The target was a bacterial chemotaxis protein, or possibly one domain of it. Its binding site was largely helical. The stretch from Lys35 to Leu51 formed the middle, with Arg54 in the loop beyond it and Thr9, Asp13, Arg16, Phe69, Ala72, Trp73 and Lys95 on other helices.

Target sequence: MKEFIEYLTRQIDAGRDDIMALEKDGRQDDADFAKVRTNIYEVCRTVTNALKDRPNAGAGAVKAQLERFRTAWQAALDKAREHGDARNIVVEETKLAALADVAAHFPEADR

The binder was a nanobody, numbered here sequentially along its chain and not by an antibody convention.

Starting sequence: QVQLQESGGGLVQAGGSLRLSCAASGSISDDDWWTWYRQAPGKQREWVATMFGDGDAGYASSVEGRFTLSRDNAKNTVYLQMNSLKPEDTAVYYCNLLKDFNLYWGQGTQVTVSS

Predicted structure:
Amino acid sequence: MKEFIEYLTRQIDAGRDDIMALEKDGRQDDADFAKVRTNIYEVCRTVTNALKDRPNAGAGAVKAQLERFRTAWQAALDKAREHGDARNIVVEETKLAALADVAAHFPEADR
Amino acid sequence: QVQLQESGGGLVQAGGSLRLSCAASGSISDDDWWTWYRQAPGKQREWVATMFGDGDAGYASSVEGRFTLSRDNAKNTVYLQMNSLKPEDTAVYYCNLLKDFNLYWGQGTQVTVSS
Repeated sequence: MKEFIEYLTRQIDAGRDDIMALEKDGRQDDADFAKVRTNIYEVCRTVTNALKDRPNAGAGAVKAQLERFRTAWQAALDKAREHGDARNIVVEETKLAALADVAAHFPEADR
Repeated sequence: QVQLQESGGGLVQAGGSLRLSCAASGSISDDDWWTWYRQAPGKQREWVATMFGDGDAGYASSVEGRFTLSRDNAKNTVYLQMNSLKPEDTAVYYCNLLKDFNLYWGQGTQVTVSS
């Protein structure tokens, strides 16, 4: 878990730098999507910190919560596509891509 | 869209106590998690404590035993009781709500602990 939290923290810090640079260049739409992506790493770090030491939780509960996010955001993406909501399609795709990266770095063993 | 309003910050001497409040607009369910973060000048935002939907709470080791979360579901409000405050607790404290799988942030409230 410690290494996973450090990875999430690095992604949050990198995302904040990206947002700052994009806003400085006047690229507000790009900055807004970087904020969406960075927020996913923040959500995942919050969940991880909150659950890692909970008596009946730990890594298994973190993984389960991330899967609940994936399911909910996939449903939101499906709904956005059904309604032709172009902006929300990009938002939900951004969330799912960030979550996939988080999941790829999630420890499979008890850490 | 959920809006969060923090209050209760201020200046206090070391060893003192403060109670922070965070009120949410709209209904809050048992699936929603309340979190406090804090950020001292020049430092990264630090997780402090989370109130889970079932009413149980988790705390960072740096505050465990000194800080206590509680909530009032009728008022959609969470409280952070901070006792035995130390200069190291000086920070802007941010309320955060994980609702419908999204994070919502408050604007923060300053807590300053003088030695």

The starting design met the target with framework residues and all three binding loops, CDR1, CDR2 and CDR3. Each mutant was built on the best design so far, called the working design, and compared with it. All structures and changes in binding described here were predicted by computation, not measured.

## Mutant 1

With leucine 103 to isoleucine, in CDR3, the predicted interface was about as good as that of the starting design. Leucine had packed against the target's Glu42 and Val43, whereas isoleucine lay against Val43 and Thr46. One contact seemed to substitute for another, and the mutation was not kept.

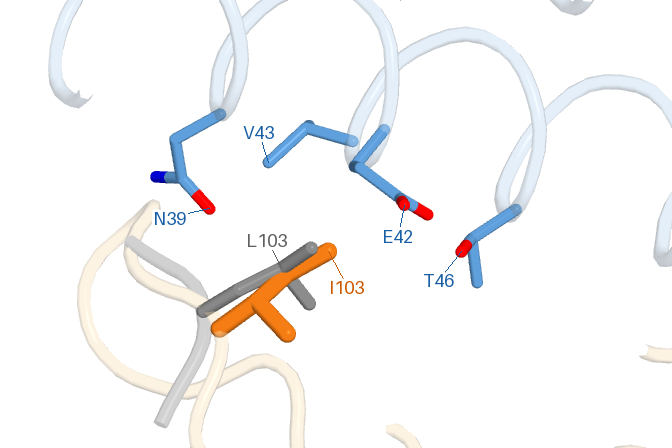
Leucine 103 to isoleucine near the target's Asn39, Glu42, Val43 and Thr46, with the old side chain gray, the new one orange and target residues blue. The close-ups each come from a single predicted structure, whose polar contacts are dashed; the discussion ignores those that don't recur across predictions.

## Mutant 2

Following phenylalanine 52 to tyrosine in CDR2 and leucine 103 to valine, predicted binding was essentially unchanged. Tyrosine kept the ring's contacts with the target's Ala50, Leu51 and Arg54 and added a hydrogen bond to the Ala50 backbone. Valine, like leucine, touched Glu42 and Val43. The binder's Thr35 and Tyr37 lost their hold on the target's Thr46, perhaps offsetting the gains. Neither mutation was kept.

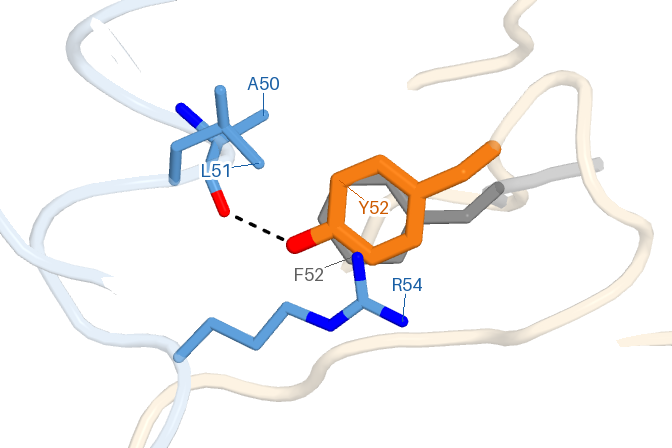
Phenylalanine 52 to tyrosine beside the target's Ala50, Leu51 and Arg54.

## Mutant 3

When aspartate 54 to leucine was introduced into CDR2, modelled binding held steady. The aspartate had formed a salt bridge with the target's Arg54, while leucine made no lasting contact. The bridge appeared dispensable, possibly because the binder's Asp56 also paired with that arginine. The starting design remained the working design.

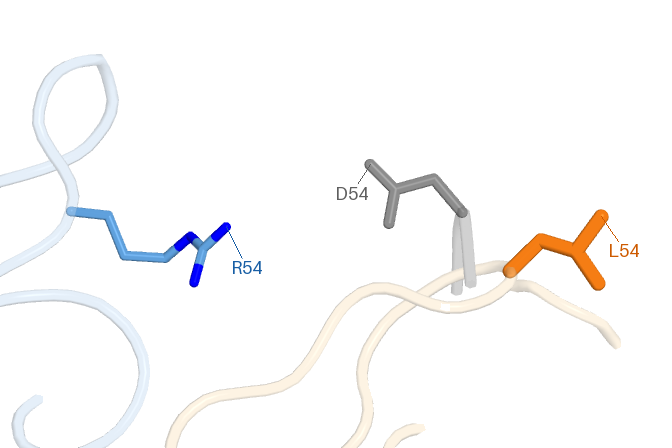
Aspartate 54 to leucine near the target's Arg54.

## Mutant 4

With asparagine 102 to tryptophan, in CDR3, the predicted interface was far better. Asparagine had only grazed the target's Lys95, but tryptophan packed against Val36, Asn39 and Lys95. The broad indole ring probably covered surface that the small amide left exposed. Nearby, the binder's Leu98 shifted from the target's Phe69 to Val43, and the backbone of binder residue 103 gained a hydrogen bond to Asn39. This mutant became the working design.

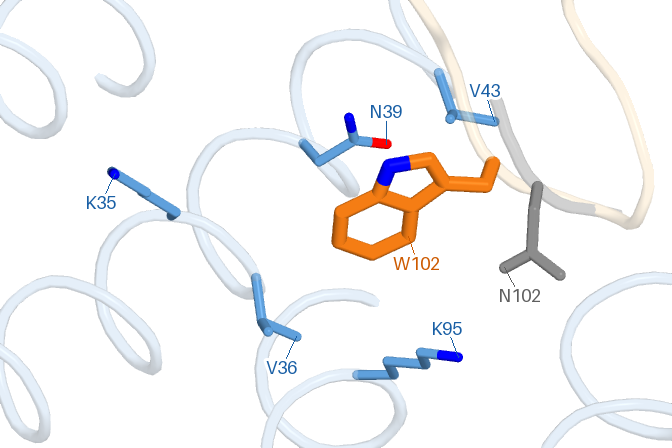
Asparagine 102 to tryptophan among the target's Lys35, Val36, Asn39, Val43 and Lys95.

## Mutant 5

Following phenylalanine 101 to leucine and leucine 103 to asparagine, both in CDR3, predicted binding was greatly impaired. Phenylalanine had spanned the target's Phe69, Ala72 and Trp73, and the shorter leucine missed Ala72. Asparagine retained Val43 but gave up Glu42, Thr46 and the backbone hydrogen bond to Asn39. Either set of losses could have been responsible, and both mutations were discarded.

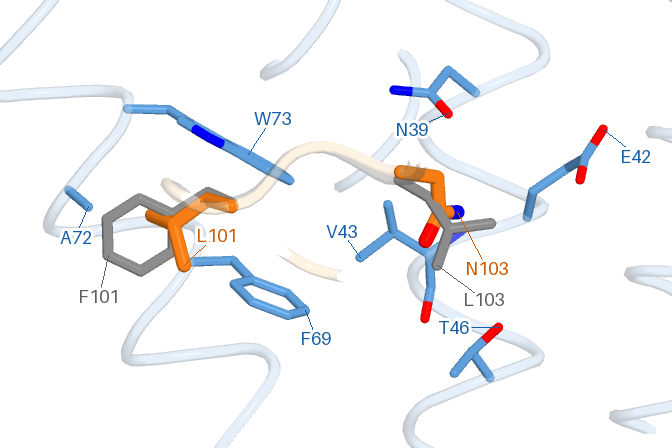
Phenylalanine 101 to leucine and leucine 103 to asparagine, with the target's Asn39, Glu42, Val43, Thr46, Phe69, Ala72 and Trp73.

## Mutant 6

When phenylalanine 52 to tyrosine was combined with phenylalanine 101 to leucine, modelled binding declined sharply. Tyrosine preserved the earlier packing and added a hydrogen bond to the target's Arg54, while leucine again failed to reach Ala72. Leu101 was the likelier cause, since it was common to this mutant and the previous one, although it was never tested alone. The pair was dropped.

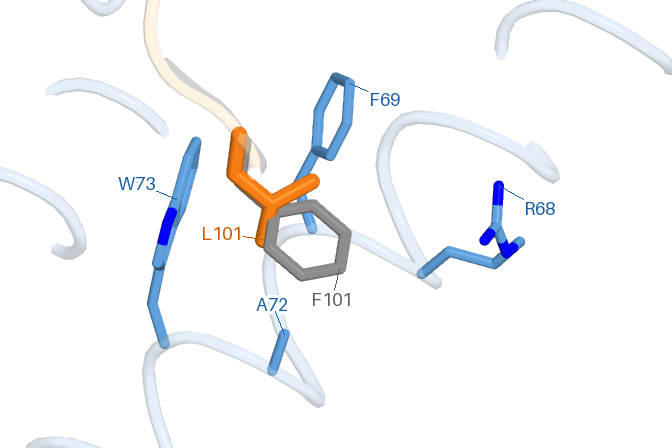
Phenylalanine 101 to leucine beside the target's Arg68, Phe69, Ala72 and Trp73.

## Mutant 7

With leucine 103 to methionine, the predicted interface was worse. Both residues packed against the target's Glu42, Val43 and Thr46 and made the backbone hydrogen bond to Asn39, so the contacts did not explain the decline. Leucine was retained.

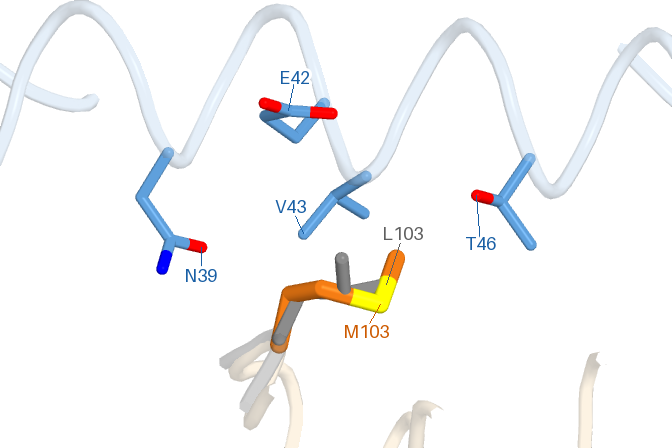
Leucine 103 to methionine beside the target's Asn39, Glu42, Val43 and Thr46.

## Mutant 8

Following aspartate 56 to glutamine, in CDR2, predicted binding was about the same. The salt bridge to the target's Arg54 gave way to a glancing contact, while the framework's Trp47 gained packing against the target's Asp53. That gain may have compensated for the lost charge pair. The working design did not change.

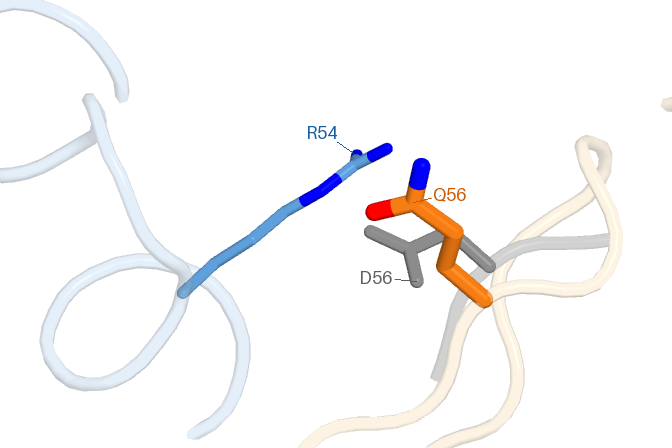
Aspartate 56 to glutamine near the target's Arg54.

## Mutant 9

When phenylalanine 52 to leucine and glycine 58 to alanine were introduced into CDR2, modelled binding improved. Leucine touched the target's Arg54 but lacked the ring's packing on Ala50 and Leu51. Glycine had made no steady contact, whereas the new methyl group rested on Ala50. Alanine may also have stiffened the backbone, but the effects of the two mutations could not be separated. Both were carried forward.

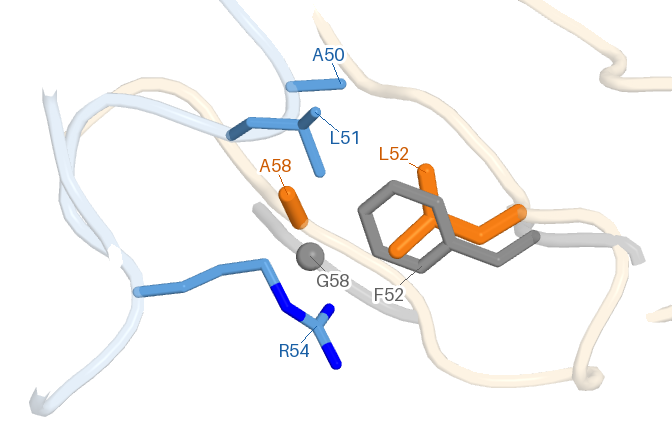
Phenylalanine 52 to leucine and glycine 58 to alanine, with the target's Ala50, Leu51 and Arg54.

## Mutant 10

With aspartate 54 to glutamate and leucine 103 to threonine, the predicted interface was better. The binder's Asp54 no longer made a steady contact by this stage, and neither did glutamate. Threonine gave up packing on the target's Glu42 but kept Val43 and the backbone bond to Asn39, and added a further hydrogen bond to Asn39. Its methyl and hydroxyl groups plausibly suited this partly polar patch, though neither mutation was tested alone. Both entered the working design.

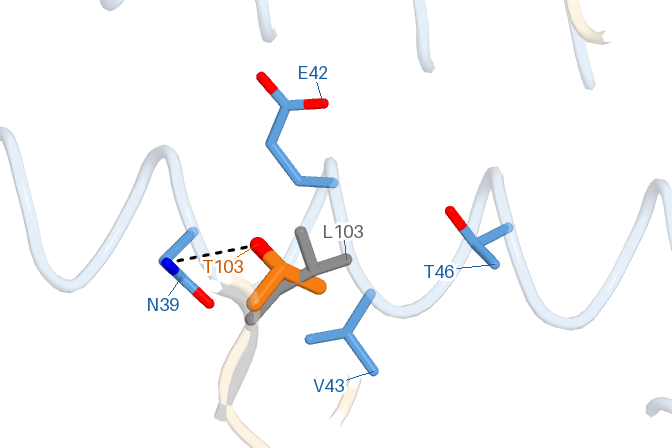
Leucine 103 to threonine beside the target's Asn39, Glu42, Val43 and Thr46.

## Mutant 11

Following tryptophan 102 to asparagine, a return to the starting residue, predicted binding was much weaker. Packing on the target's Val36 and Asn39 disappeared, leaving a faint touch on Lys95. The binder's Thr103 also lost its backbone bond to Asn39, and Trp105 left the target's Glu42. This mirror image of mutant 4 suggested that the ring both made contacts and positioned its neighbors. Tryptophan stayed.

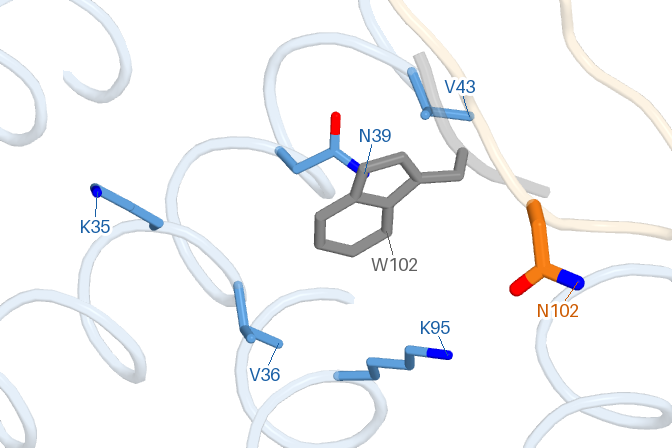
Tryptophan 102 to asparagine among the target's Lys35, Val36, Asn39, Val43 and Lys95.

## Mutant 12

When threonine 35 to histidine was introduced into CDR1, modelled binding fell steeply. Threonine had packed against the target's Thr46, but the mutant could not be placed on the target with confidence, so its contacts were unknown. The imidazole ring may have been too bulky for the space against the helix. The mutation was rejected.

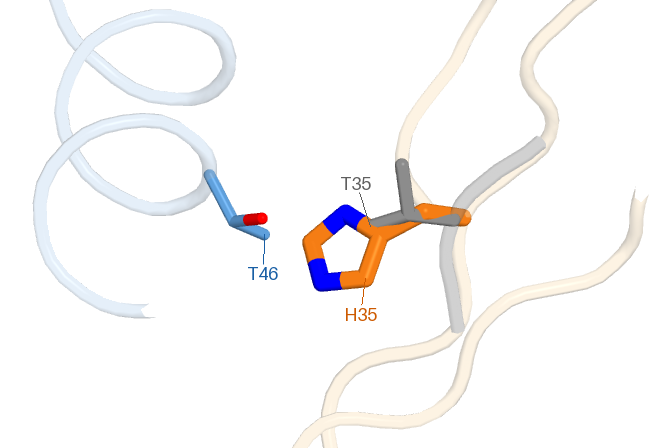
Threonine 35 to histidine near the target's Thr46.

## Mutant 13

With aspartate 56 to asparagine, the predicted interface was worse. A neutral hydrogen bond replaced the salt bridge to the target's Arg54. Loss of charge could not be the whole explanation, because glutamine had been tolerated in mutant 8. The bridge may have mattered more once the surrounding CDR2 residues had changed. Aspartate was retained.

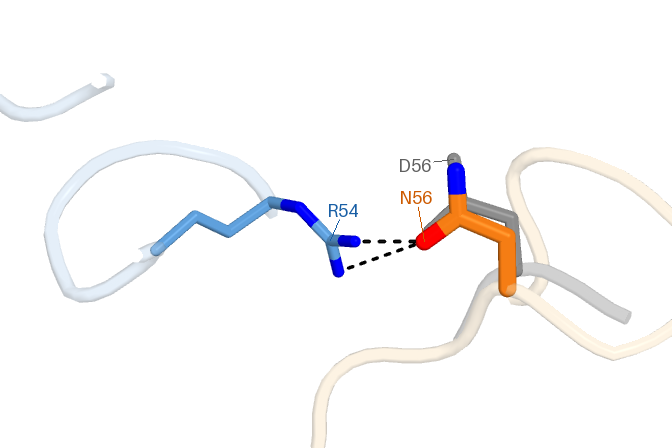
Aspartate 56 to asparagine near the target's Arg54.

## Mutant 14

Following phenylalanine 101 to methionine, predicted binding improved. Methionine touched the same target residues, Phe69, Ala72 and Trp73, so the contacts alone did not account for the gain. Its flexible, unbranched chain may have fitted this nonpolar patch more closely than the rigid ring, while supplying the reach that leucine lacked. This mutant became the working design.

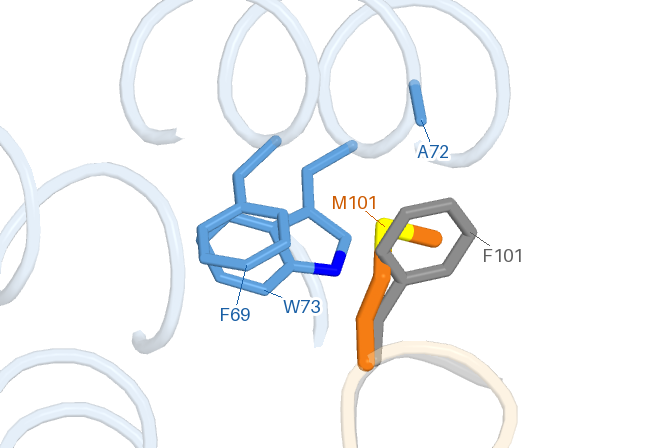
Phenylalanine 101 to methionine against the target's Phe69, Ala72 and Trp73.

## Mutant 15

When leucine 98 to phenylalanine was introduced into CDR3, modelled binding declined greatly. The ring kept leucine's contact with the target's Val43 and added Phe69. However, the binder's Met101 lost Ala72, and the framework's Gln44 lost both its packing on the target's Thr9 and its hydrogen bond to Asp13. The larger side chain probably pushed the binder out of position, and it was not kept.

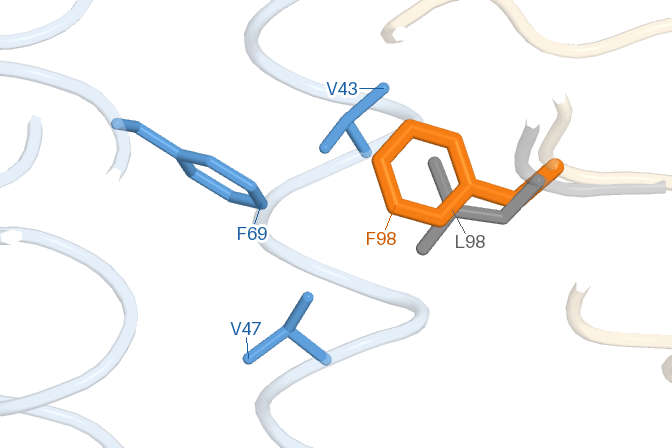
Leucine 98 to phenylalanine near the target's Val43, Val47 and Phe69.

## Mutant 16

With threonine 35 to arginine and leucine 52 to isoleucine, the predicted interface was far worse. Threonine had rested on the target's Thr46, while leucine only brushed Leu51 and Arg54. No reliable arrangement of the mutant complex emerged. The result with histidine pointed to crowding at binder position 35, but a contribution from isoleucine could not be excluded. Both mutations were discarded.

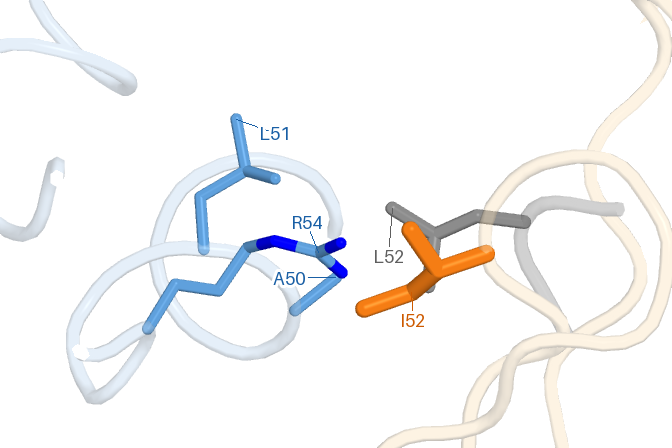
Leucine 52 to isoleucine, laid onto the earlier design's pose, with the target's Ala50, Leu51 and Arg54.

## Mutant 17

Following aspartate 56 to leucine and leucine 98 to phenylalanine, predicted binding was severely impaired. The original residues had paired with the target's Arg54 and packed on Val43, respectively, but the mutant's placement was too uncertain to assign contacts. Phe98 had been harmful alone and may have been enough, leaving the cost of Leu56 unknown. Neither mutation was kept.

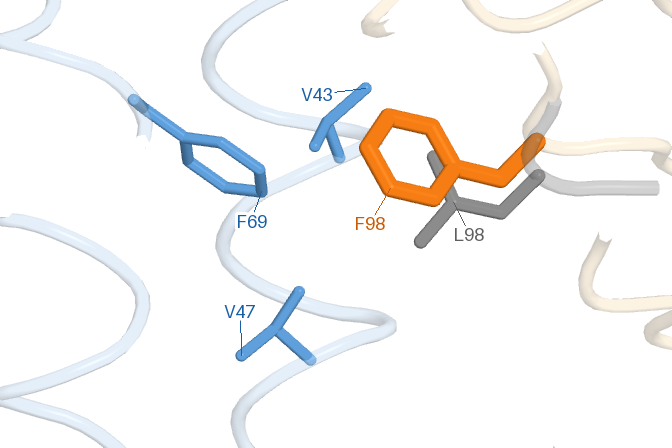
Leucine 98 to phenylalanine, shown with the target's Val43, Val47 and Phe69.

## The resulting design

The best design overall was mutant 14, which carried Leu52, Glu54, Ala58, Met101, Trp102 and Thr103. It was predicted to bind far better than the starting design, and its interface was modelled with confidence.

Final sequence: QVQLQESGGGLVQAGGSLRLSCAASGSISDDDWWTWYRQAPGKQREWVATMLGEGDAAYASSVEGRFTLSRDNAKNTVYLQMNSLKPEDTAVYYCNLLKDMWTYWGQGTQVTVSS

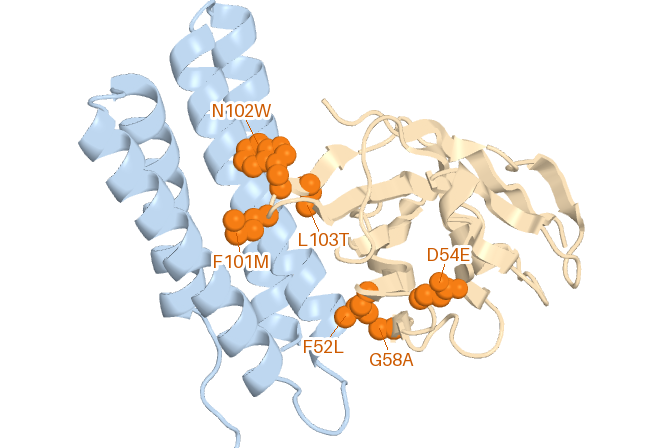
The whole final complex, with the target pale blue, the binder pale orange and side chains that differ from the start as orange spheres.

The predictions favored a binder that gripped this target through CDR3. The clearest preference was for tryptophan at position 102, covering the target's Val36 and Asn39. Position 101 favored a nonpolar side chain long enough to span Phe69, Ala72 and Trp73, with methionine ahead of phenylalanine. Position 103 accepted compact, branched residues against Val43, and threonine, which also bonded to Asn39, belonged to an improved pair.

In CDR2, the predictions favored leucine 52 together with alanine 58, whose methyl group met the target's Ala50. Aspartate 56 was the safest partner for the target's Arg54, whereas binder position 54 had tolerated losing its charge. The binder's Trp33, Tyr37, Gln44, Trp47 and Thr50 also supported the modelled interface, but were never varied.

The predictions disfavored extra bulk at binder positions 35 and 98, where threonine and leucine fitted against the target's Thr46 and Val43. They also argued against asparagine at 56 or 102, methionine at 103 and, less certainly, leucine at 101.